# Substitutions in a minibinder against a bacterial DAGKc domain-containing protein

The target is a bacterial DAGKc domain-containing protein.

Target sequence: MTTAAPTPLWLVVNPASGSNDENTTQTVTAALETRGWAVTRVIAFPDDPLPDPAMLDAAGVRQVAVYTGDGTINALVNGLAGWGGQVLVLPGGTMNLFPLRLHRSCDLDAILDIVAGGGAVARRPTSLRCPAGVAFGGLMVGPGTAWSRVRESMRSGELLTMAQEAVAALRETAAGPGVVIRNHRATREGGYPLVEIQPGEHGAEILGYYAEAPLDYAGQAWATLRRRFREGPHDKLGLSESFVIDSIDGSPLSCLIDGEPGECASGSRFVVEPCGVDLLATSHDF

Starting binder: HHSMAGFIKLFLFPLISIYILIEFKRKYGDSEEAKKEYKELQEILYDGFDKLYQKIFYSRYVNR

Folding the sequences together gives this model.
């Protein structure tokens, strides 16, 4: 029988976004409190500012839970760089890249059972720093990041918007200024419409996506798809701890930082480094 | 294993989804029951696209 005093914890939620609402906050609070935490403050971002290390230390709080989408998790984790406490990342969003990396699960109760049972380990997984921010789940660079707007249009369900964004994303993938890794051995004429960068234990894995044929118009796109209906190719560009990305025409780099849009200048440096704060992980294989 | 069927699927999925939603509305009209079913169908299509999107761009976390 354990009768230890509950562990104080602040809970970050974002009730204005996605599927979070007042009932969800109460459910998450109860799930924590039945397992040995005391939720001494709920922070409703963005109406309340995210906690910083000074606020947490002044309150005597050594753990912060965040039940939000990846954008708020990213902002919280980056704002807590250098803090000596621990962040408990919970799956409160739609993509849930952080929870999937840390837990290989989006099941709130299963994650909390493991943490409360002593099965979590504090880790500082690798991250990717660039001028536009710090990514933990992954970084996308290039005109092909336009596919994120197609995803959002599918969520909204507006048929004209869905058609417009799909055509725009195809145009950007086919005709937008490509990006290249500076001084990288594997280069493609015209660069890549999309580069995906995934942080890992031994550096960043870099993948360059490309289409085999350019698509100019809806009619030509249809004819091309009929002839070339197959898997699109990509190049595995290797592992690196630091690299520079240029756009072919010197224009700004469009980015997705853990799925959130960002931008940085052509010639920006990307650096692989450990996360600046301890994250509780319930998976052994990240 | 690196699969790149994704760009073709990413383009076709919304077009097929548009077709499906238009045909649903044409066949079943605008009753309140039909509107509810349409929204449920649209959410299924979004979930399908979201899974495809994550499989292509975040496969490290999804396909393990």
């Amino acid at each position: 029988m354990t009768t230890a005093a509950p562990t104080p914890l602040w809970l970050v939620v974002n009730p204005a976004s996605g599927s979070n609402d007042e009932n969800t906050t109460q459910t998450v609070t109860a799930a924590l409190e039945t397992r040995g935490w005391a939720v001494t403050r709920v922070i409703a971002f963005p109406d309340d500012p995210l906690p910083d290390p000074a606020m947490l230390d002044a309150a005597g709080v050594r753990q912060v839970a965040v039940y939000t989408g990846d954008g708020t998790i990213n902002a919280l984790v980056n704002g807590l760089a250098g803090w000596g406490g621990q962040v408990l990342v919970l799956p409160g969003g739609t993509m849930n890249l952080f929870p999937l990396r840390l837990h290989r699960s989006c099941d709130l109760d299963a994650i909390l059972d493991i943490v409360a049972g002593g099965g979590a380990v504090a880790r500082r997984p690798t991250s990717l720093r660039c001028p536009a921010g710090v990514a933990f789940g992954g970084l996308m660079v290039g005109p092909g990041t336009a596919w994120s707007r197609v995803r959002e249009s599918m969520r909204s369900g507006e048929l004209l918007t869905m058609a417009q964004e799909a055509v725009a994303a195809l145009r950007e993938t086919a005709a937008g200024p490509g990006v290249v890794i500076r001084n990288h051995r594997a280069t493609r004429e015209g660069g890549y419409p999309l580069v995906e960068i995934q942080p890992g234990e031994h550096g960043a894995e870099i993948l360059g996506y490309y289409a085999e044929a350019p698509l100019d118009y809806a009619g030509q796109a249809w004819a091309t798809l009929r002839r070339r209906f197959r898997e699109g190719p990509h190049d595995k560009l290797g592992l690196s701890e630091s690299f520079v990305i240029d756009s072919i025409d010197g224009s700004p780099l469009s980015c997705l930082i853990d799925g959130e849009p960002g931008e940085c200048a052509s010639g920006s440096r990307f650096v692989v480094e450990p996360c600046g704060v301890d994250l509780l992980a319930t998976s052994h294989d990240f | 294993h690196h699969s790149m069927a994704g760009f073709i699927k990413l383009f076709l999925f919304p077009l097929i989804s548009i077709y499906i939603l238009i045909e649903f509305k044409r066949k079943y009209g605008d009753s309140e029951e039909a509107k509810k079913e349409y929204k449920e169908l649209q959410e299924i299509l979004y979930d399908g696209f979201d899974k495809l999107y994550q499989k292509i761009f975040y496969s490290r976390y999804v396909n393990r």

Every structure and outcome here is a computed prediction, with nothing measured in a lab.

## F11->L

Problem: Binder F11, in helix 1, packs against target W147 and L170. With F11->L, is the prediction a gain, a loss or no real change in binding?

Solution: A loss, with no reliable pose. Leucine may be too small for this hydrophobic patch.

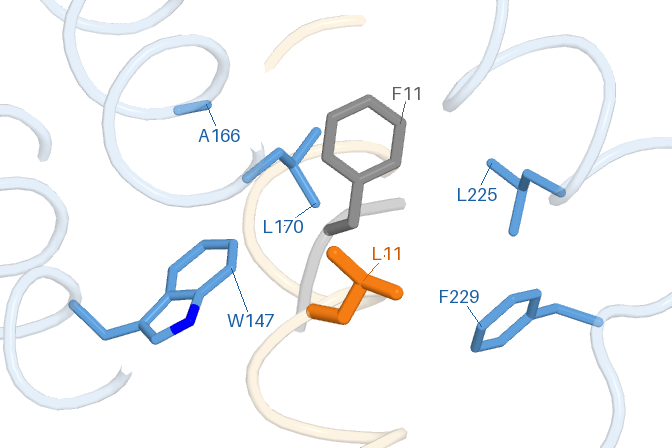
F11->L near target W147 and L170, with the old side chain gray, the new one orange and target residues blue. Only one of the repeated predictions is pictured each time, with dashes for its possible hydrogen bonds; only those that persist from model to model count as bonds in the text.

## F7->W/Y61->F

Problem: Binder F7 touches target Y209, while binder Y61 meets target L100 and R101 and hydrogen-bonds to the G137 backbone. How does F7->W/Y61->F alter the predicted interaction?

Solution: It is diminished. The mutant's placement is uncertain, and either the added bulk or the missing hydroxyl could be responsible.

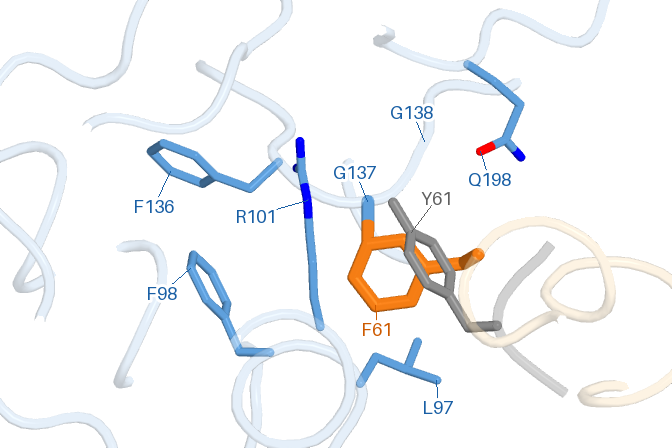
Y61->F near target R101 and G137.

## R60->L

Problem: Binder R60, in helix 3, touches target Q198 and hydrogen-bonds to the P199 backbone. Does R60->L undermine predicted binding?

Solution: Yes, severely. No dependable pose emerges, but leucine probably suits this polar site poorly.

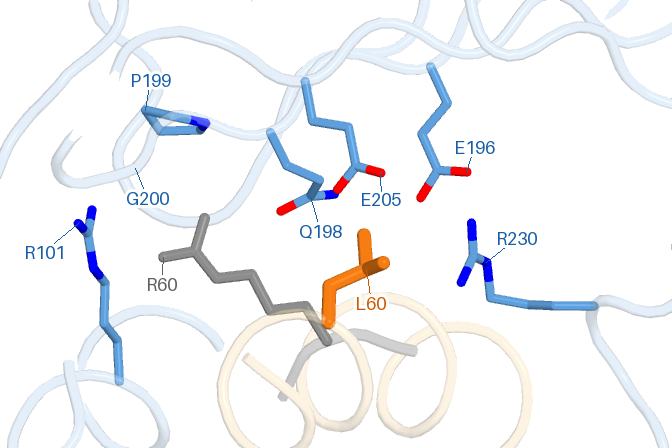
R60->L near target Q198 and P199.

## R60->A

Problem: Claim: R60->A, which trims the same arginine beside target Q198, is predicted to bind better than the running best. Agree or disagree?

Solution: Disagree; it is predicted to bind worse, again with uncertain placement. Both substitutions suggest that arginine's reach or polarity matters.

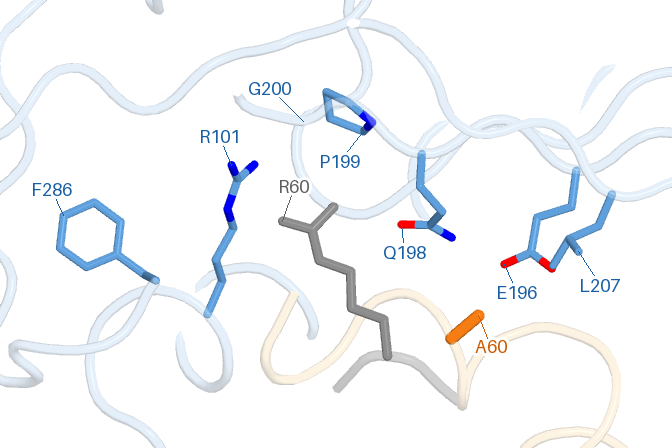
R60->A near target E196, Q198 and P199.

## S3->V

Problem: Binder S3, in the opening loop, has no lasting target contact. Would S3->V make the modelled complex more or less stable?

Solution: Less stable, with no trustworthy pose. The contacts do not explain why.

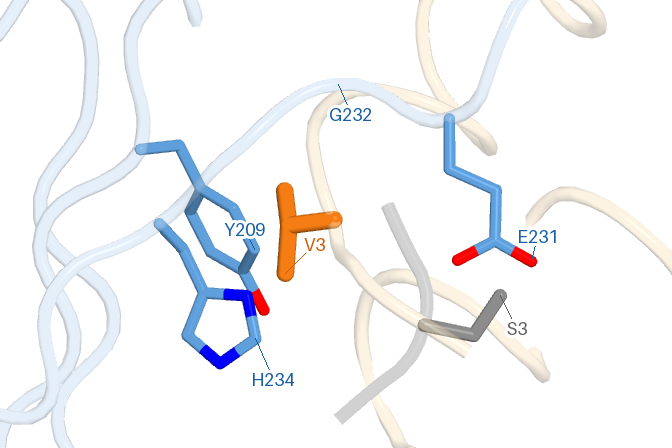
S3->V laid onto the earlier pose, near target E231 and G232.

## P14->V/Y46->F

Problem: Binder P14, in helix 1, touches target V150, M154 and A166. Binder Y46, in helix 2, hydrogen-bonds to target R151 and touches M154 and R155. Does P14->V/Y46->F improve predicted binding?

Solution: Yes, greatly, and this mutant becomes the running best. V14 meets target M154, M162 and A166, while F46 lies against target R151, M154 and R155. Removing proline may steady the helix, and phenylalanine may suit the arginines' nonpolar stems, but neither substitution is tested alone.

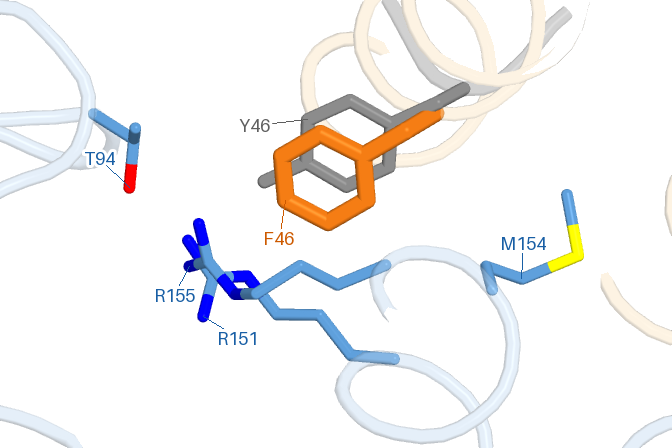
Y46->F near target R151, M154 and R155.

## F57->M

Problem: Binder F57, ending helix 2, rests on target M140, W147 and L194. Say we introduce F57->M: gain, loss or no real change in predicted binding?

Solution: A gain, so it joins the running best. M57 keeps target W147 and L194, binder M4 gains target T173 and A174, and binder S59 hydrogen-bonds to target E196. Flexible methionine may let the binder settle better.

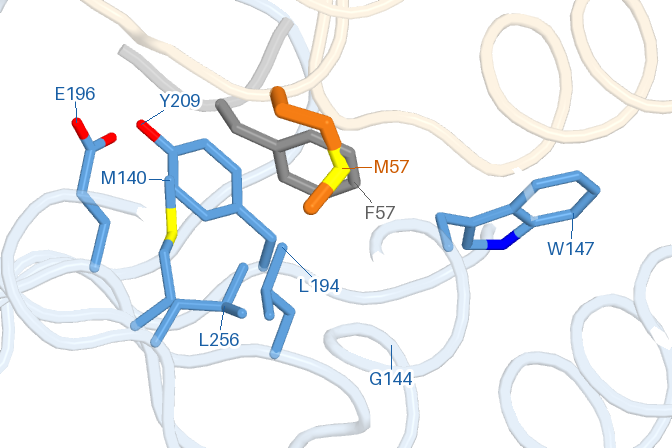
F57->M near target M140, W147 and L194.

## F7->L

Problem: Binder F7 now lies against target W147 and T173. State how F7->L alters the predicted interaction.

Solution: It is diminished. Leucine keeps both partners, but binder M4 loses target A174 and binder S59 loses its bond to target E196. An aromatic ring may fit the tryptophan better.

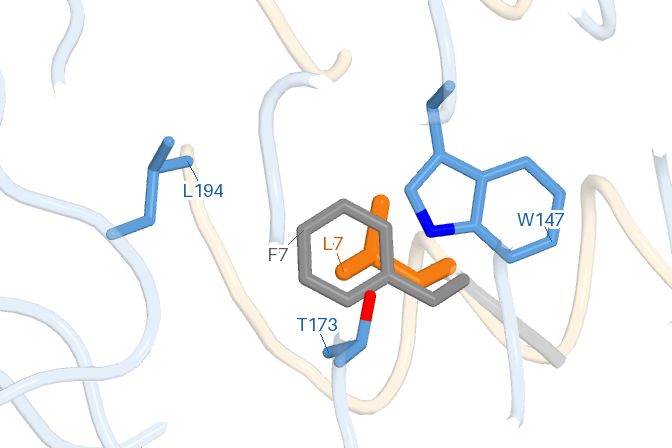
F7->L near target W147 and T173.

## D50->I

Problem: Binder D50, in helix 2, forms a salt bridge with target R151. Does D50->I undermine the running best's predicted binding?

Solution: Yes, badly, leaving no reliable pose. Isoleucine cannot pair with the arginine's charge, which is the likely cause.

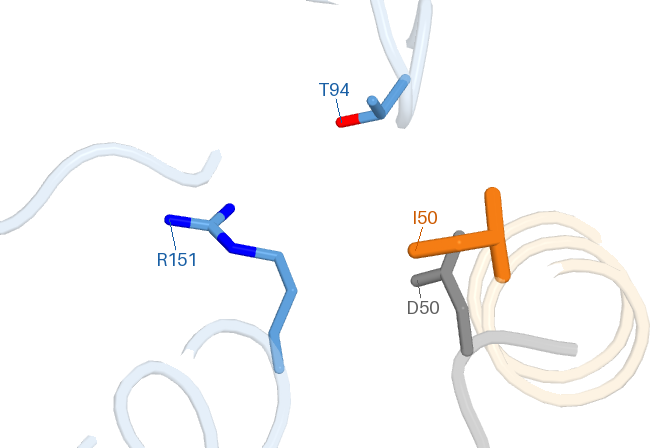
D50->I near target T94 and R151.

## M4->A/Q42->N

Problem: Binder M4 touches target T173, A174 and A211. Binder Q42 hydrogen-bonds to the target backbone at R155 and S156 and touches G157. Claim: M4->A/Q42->N improves predicted binding. Agree or disagree?

Solution: Disagree; it is about equal, and the running best stays. A4 only grazes target F229, while N42 bonds to the target backbone at M154 and R155. New contacts, including binder Y38 with target G157, may offset the lost packing.

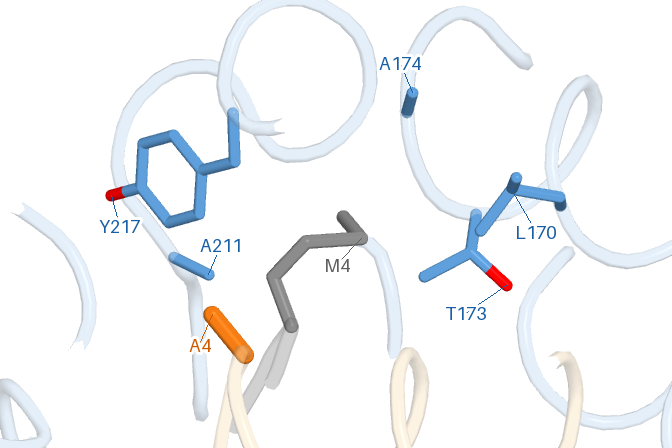
M4->A near target T173, A174 and A211.

## Q42->H

Problem: Q42->H replaces the same helix 2 glutamine, beside target R155, S156 and G157. Would the modelled complex be more or less stable?

Solution: More stable, and the substitution is carried forward. H42 bonds to the target backbone at M154 and R155 and still touches G157, while binder M57 picks up target M140. The ring may combine hydrogen bonding with snug packing at this target helix end.

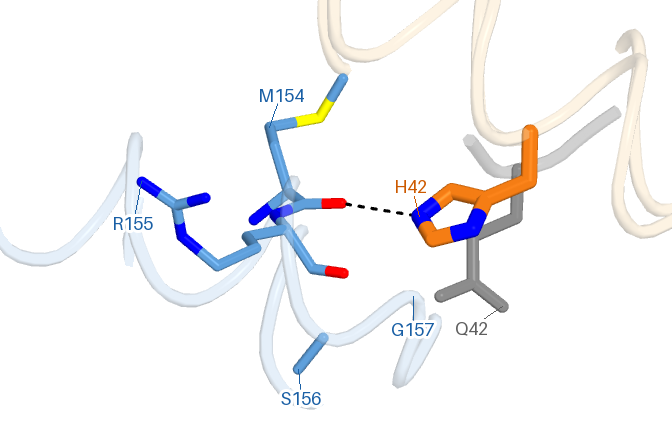
Q42->H near target M154, R155 and G157.

## S17->D

Problem: Binder S17, in helix 1, just brushes target M154. Is S17->D expected to make the binder stick better?

Solution: No, predicted binding is far worse. D17 presses against target M154, and binder F13 loses its contact there. A charge against this nonpolar side chain is probably costly.

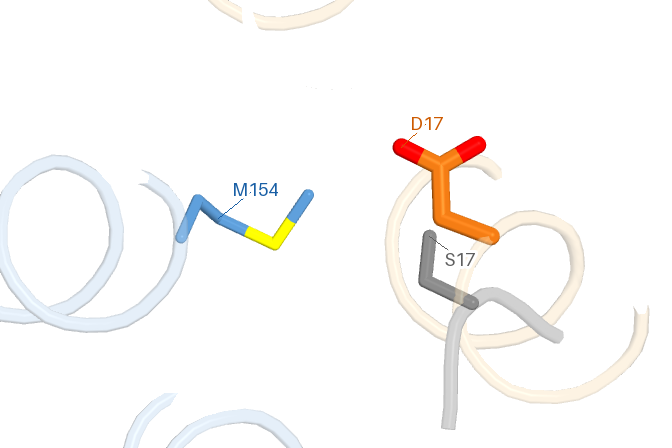
S17->D beside target M154.

## Q54->F

Problem: Binder Q54, in helix 2, hydrogen-bonds to the target's T94 backbone and touches M95. Does Q54->F bring a predicted gain, loss or no real change?

Solution: A loss. F54 reaches target M95 and L97, but the pose shifts and binder M57 leaves target M140 and W147. The ring cannot keep the hydrogen bond, and its bulk may displace the helix.

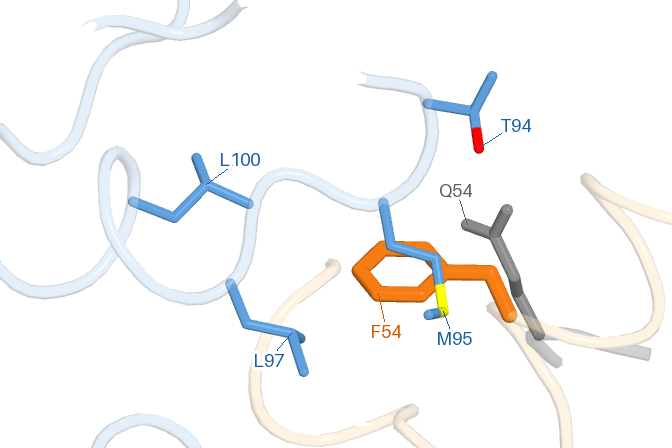
Q54->F near target T94, M95 and L97.

## L21->I/F49->K

Problem: Binder L21 touches target L159, and binder F49 covers target V150, R151 and M154. State how L21->I/F49->K alters the predicted interaction.

Solution: It is greatly diminished, with no dependable placement. Lysine in a hydrophobic site beside an arginine is the likelier cause, though isoleucine may contribute.

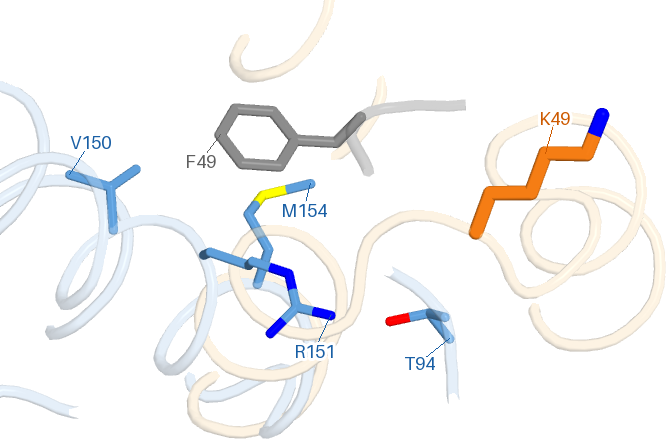
F49->K laid onto the earlier pose, near target V150, R151 and M154.

## G6->E/F46->Y

Problem: Binder G6 has no persistent target contact, while binder F46 rests on target R151, M154 and R155. Does G6->E/F46->Y undermine predicted binding?

Solution: Yes, severely. E6 finds no steady partner, Y46 trades packing against target R151 for a hydrogen bond to R155, and binder S59 loses its backbone bond to target E196. The hydroxyl may spoil the fit, but the glutamate's share is unknown.

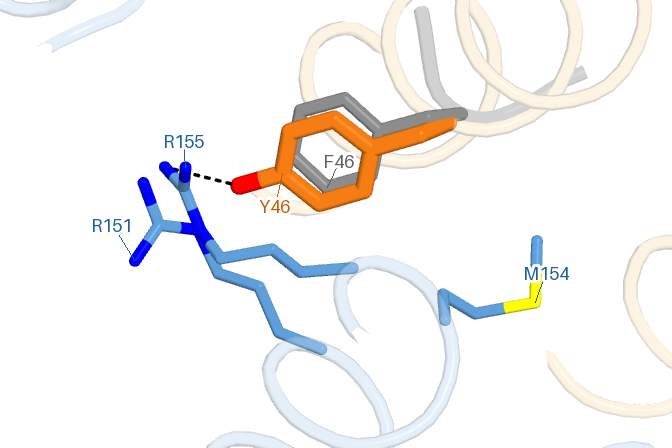
F46->Y near target R151, M154 and R155.

## F46->R/F49->M

Problem: Binder F46 and F49 together cover target V150, R151, M154 and R155. Claim: F46->R/F49->M is predicted to bind better than the running best. Agree or disagree?

Solution: Disagree; the prediction is far worse. R46 puts a positive charge beside target R155, and M49 retains only target M154. Repulsion and lost aromatic packing may both contribute, despite a new salt bridge from binder D50 to target R155.

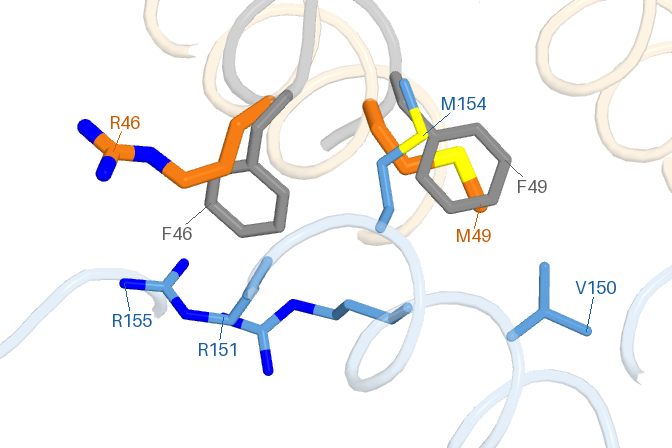
F46->R/F49->M near target V150, R151, M154 and R155.

## What this target wants from a binder

The best design carries P14->V/Q42->H/Y46->F/F57->M. Its interface is confidently modelled, and it is predicted to bind far better than the start.

Final binder: HHSMAGFIKLFLFVLISIYILIEFKRKYGDSEEAKKEYKELHEILFDGFDKLYQKIMYSRYVNR

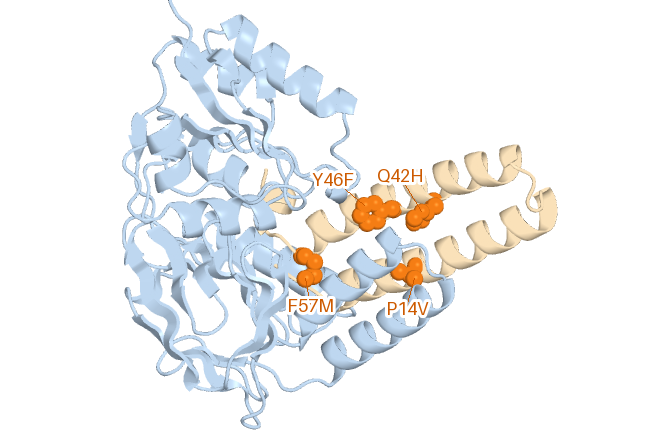
The final complex, with the target pale blue, the binder pale orange and the substituted side chains as orange spheres.

The predictions favor a nonpolar binder face over target W147, V150, M154 and L170: phenylalanine at binder positions 7 and 11, flexible methionine at 57 and, judging only from paired substitutions, V14, F46 and F49. Around this face they favor specific polar partners: binder H42 for the target backbone at M154 and R155, D50 for target R151, Q54 for the target's T94 backbone, and R60 for target Q198.

They disfavor charge against target M154, added positive charge near target R151 and R155, leucine at binder positions 7 and 11, and nonpolar replacements for binder D50, Q54 and R60.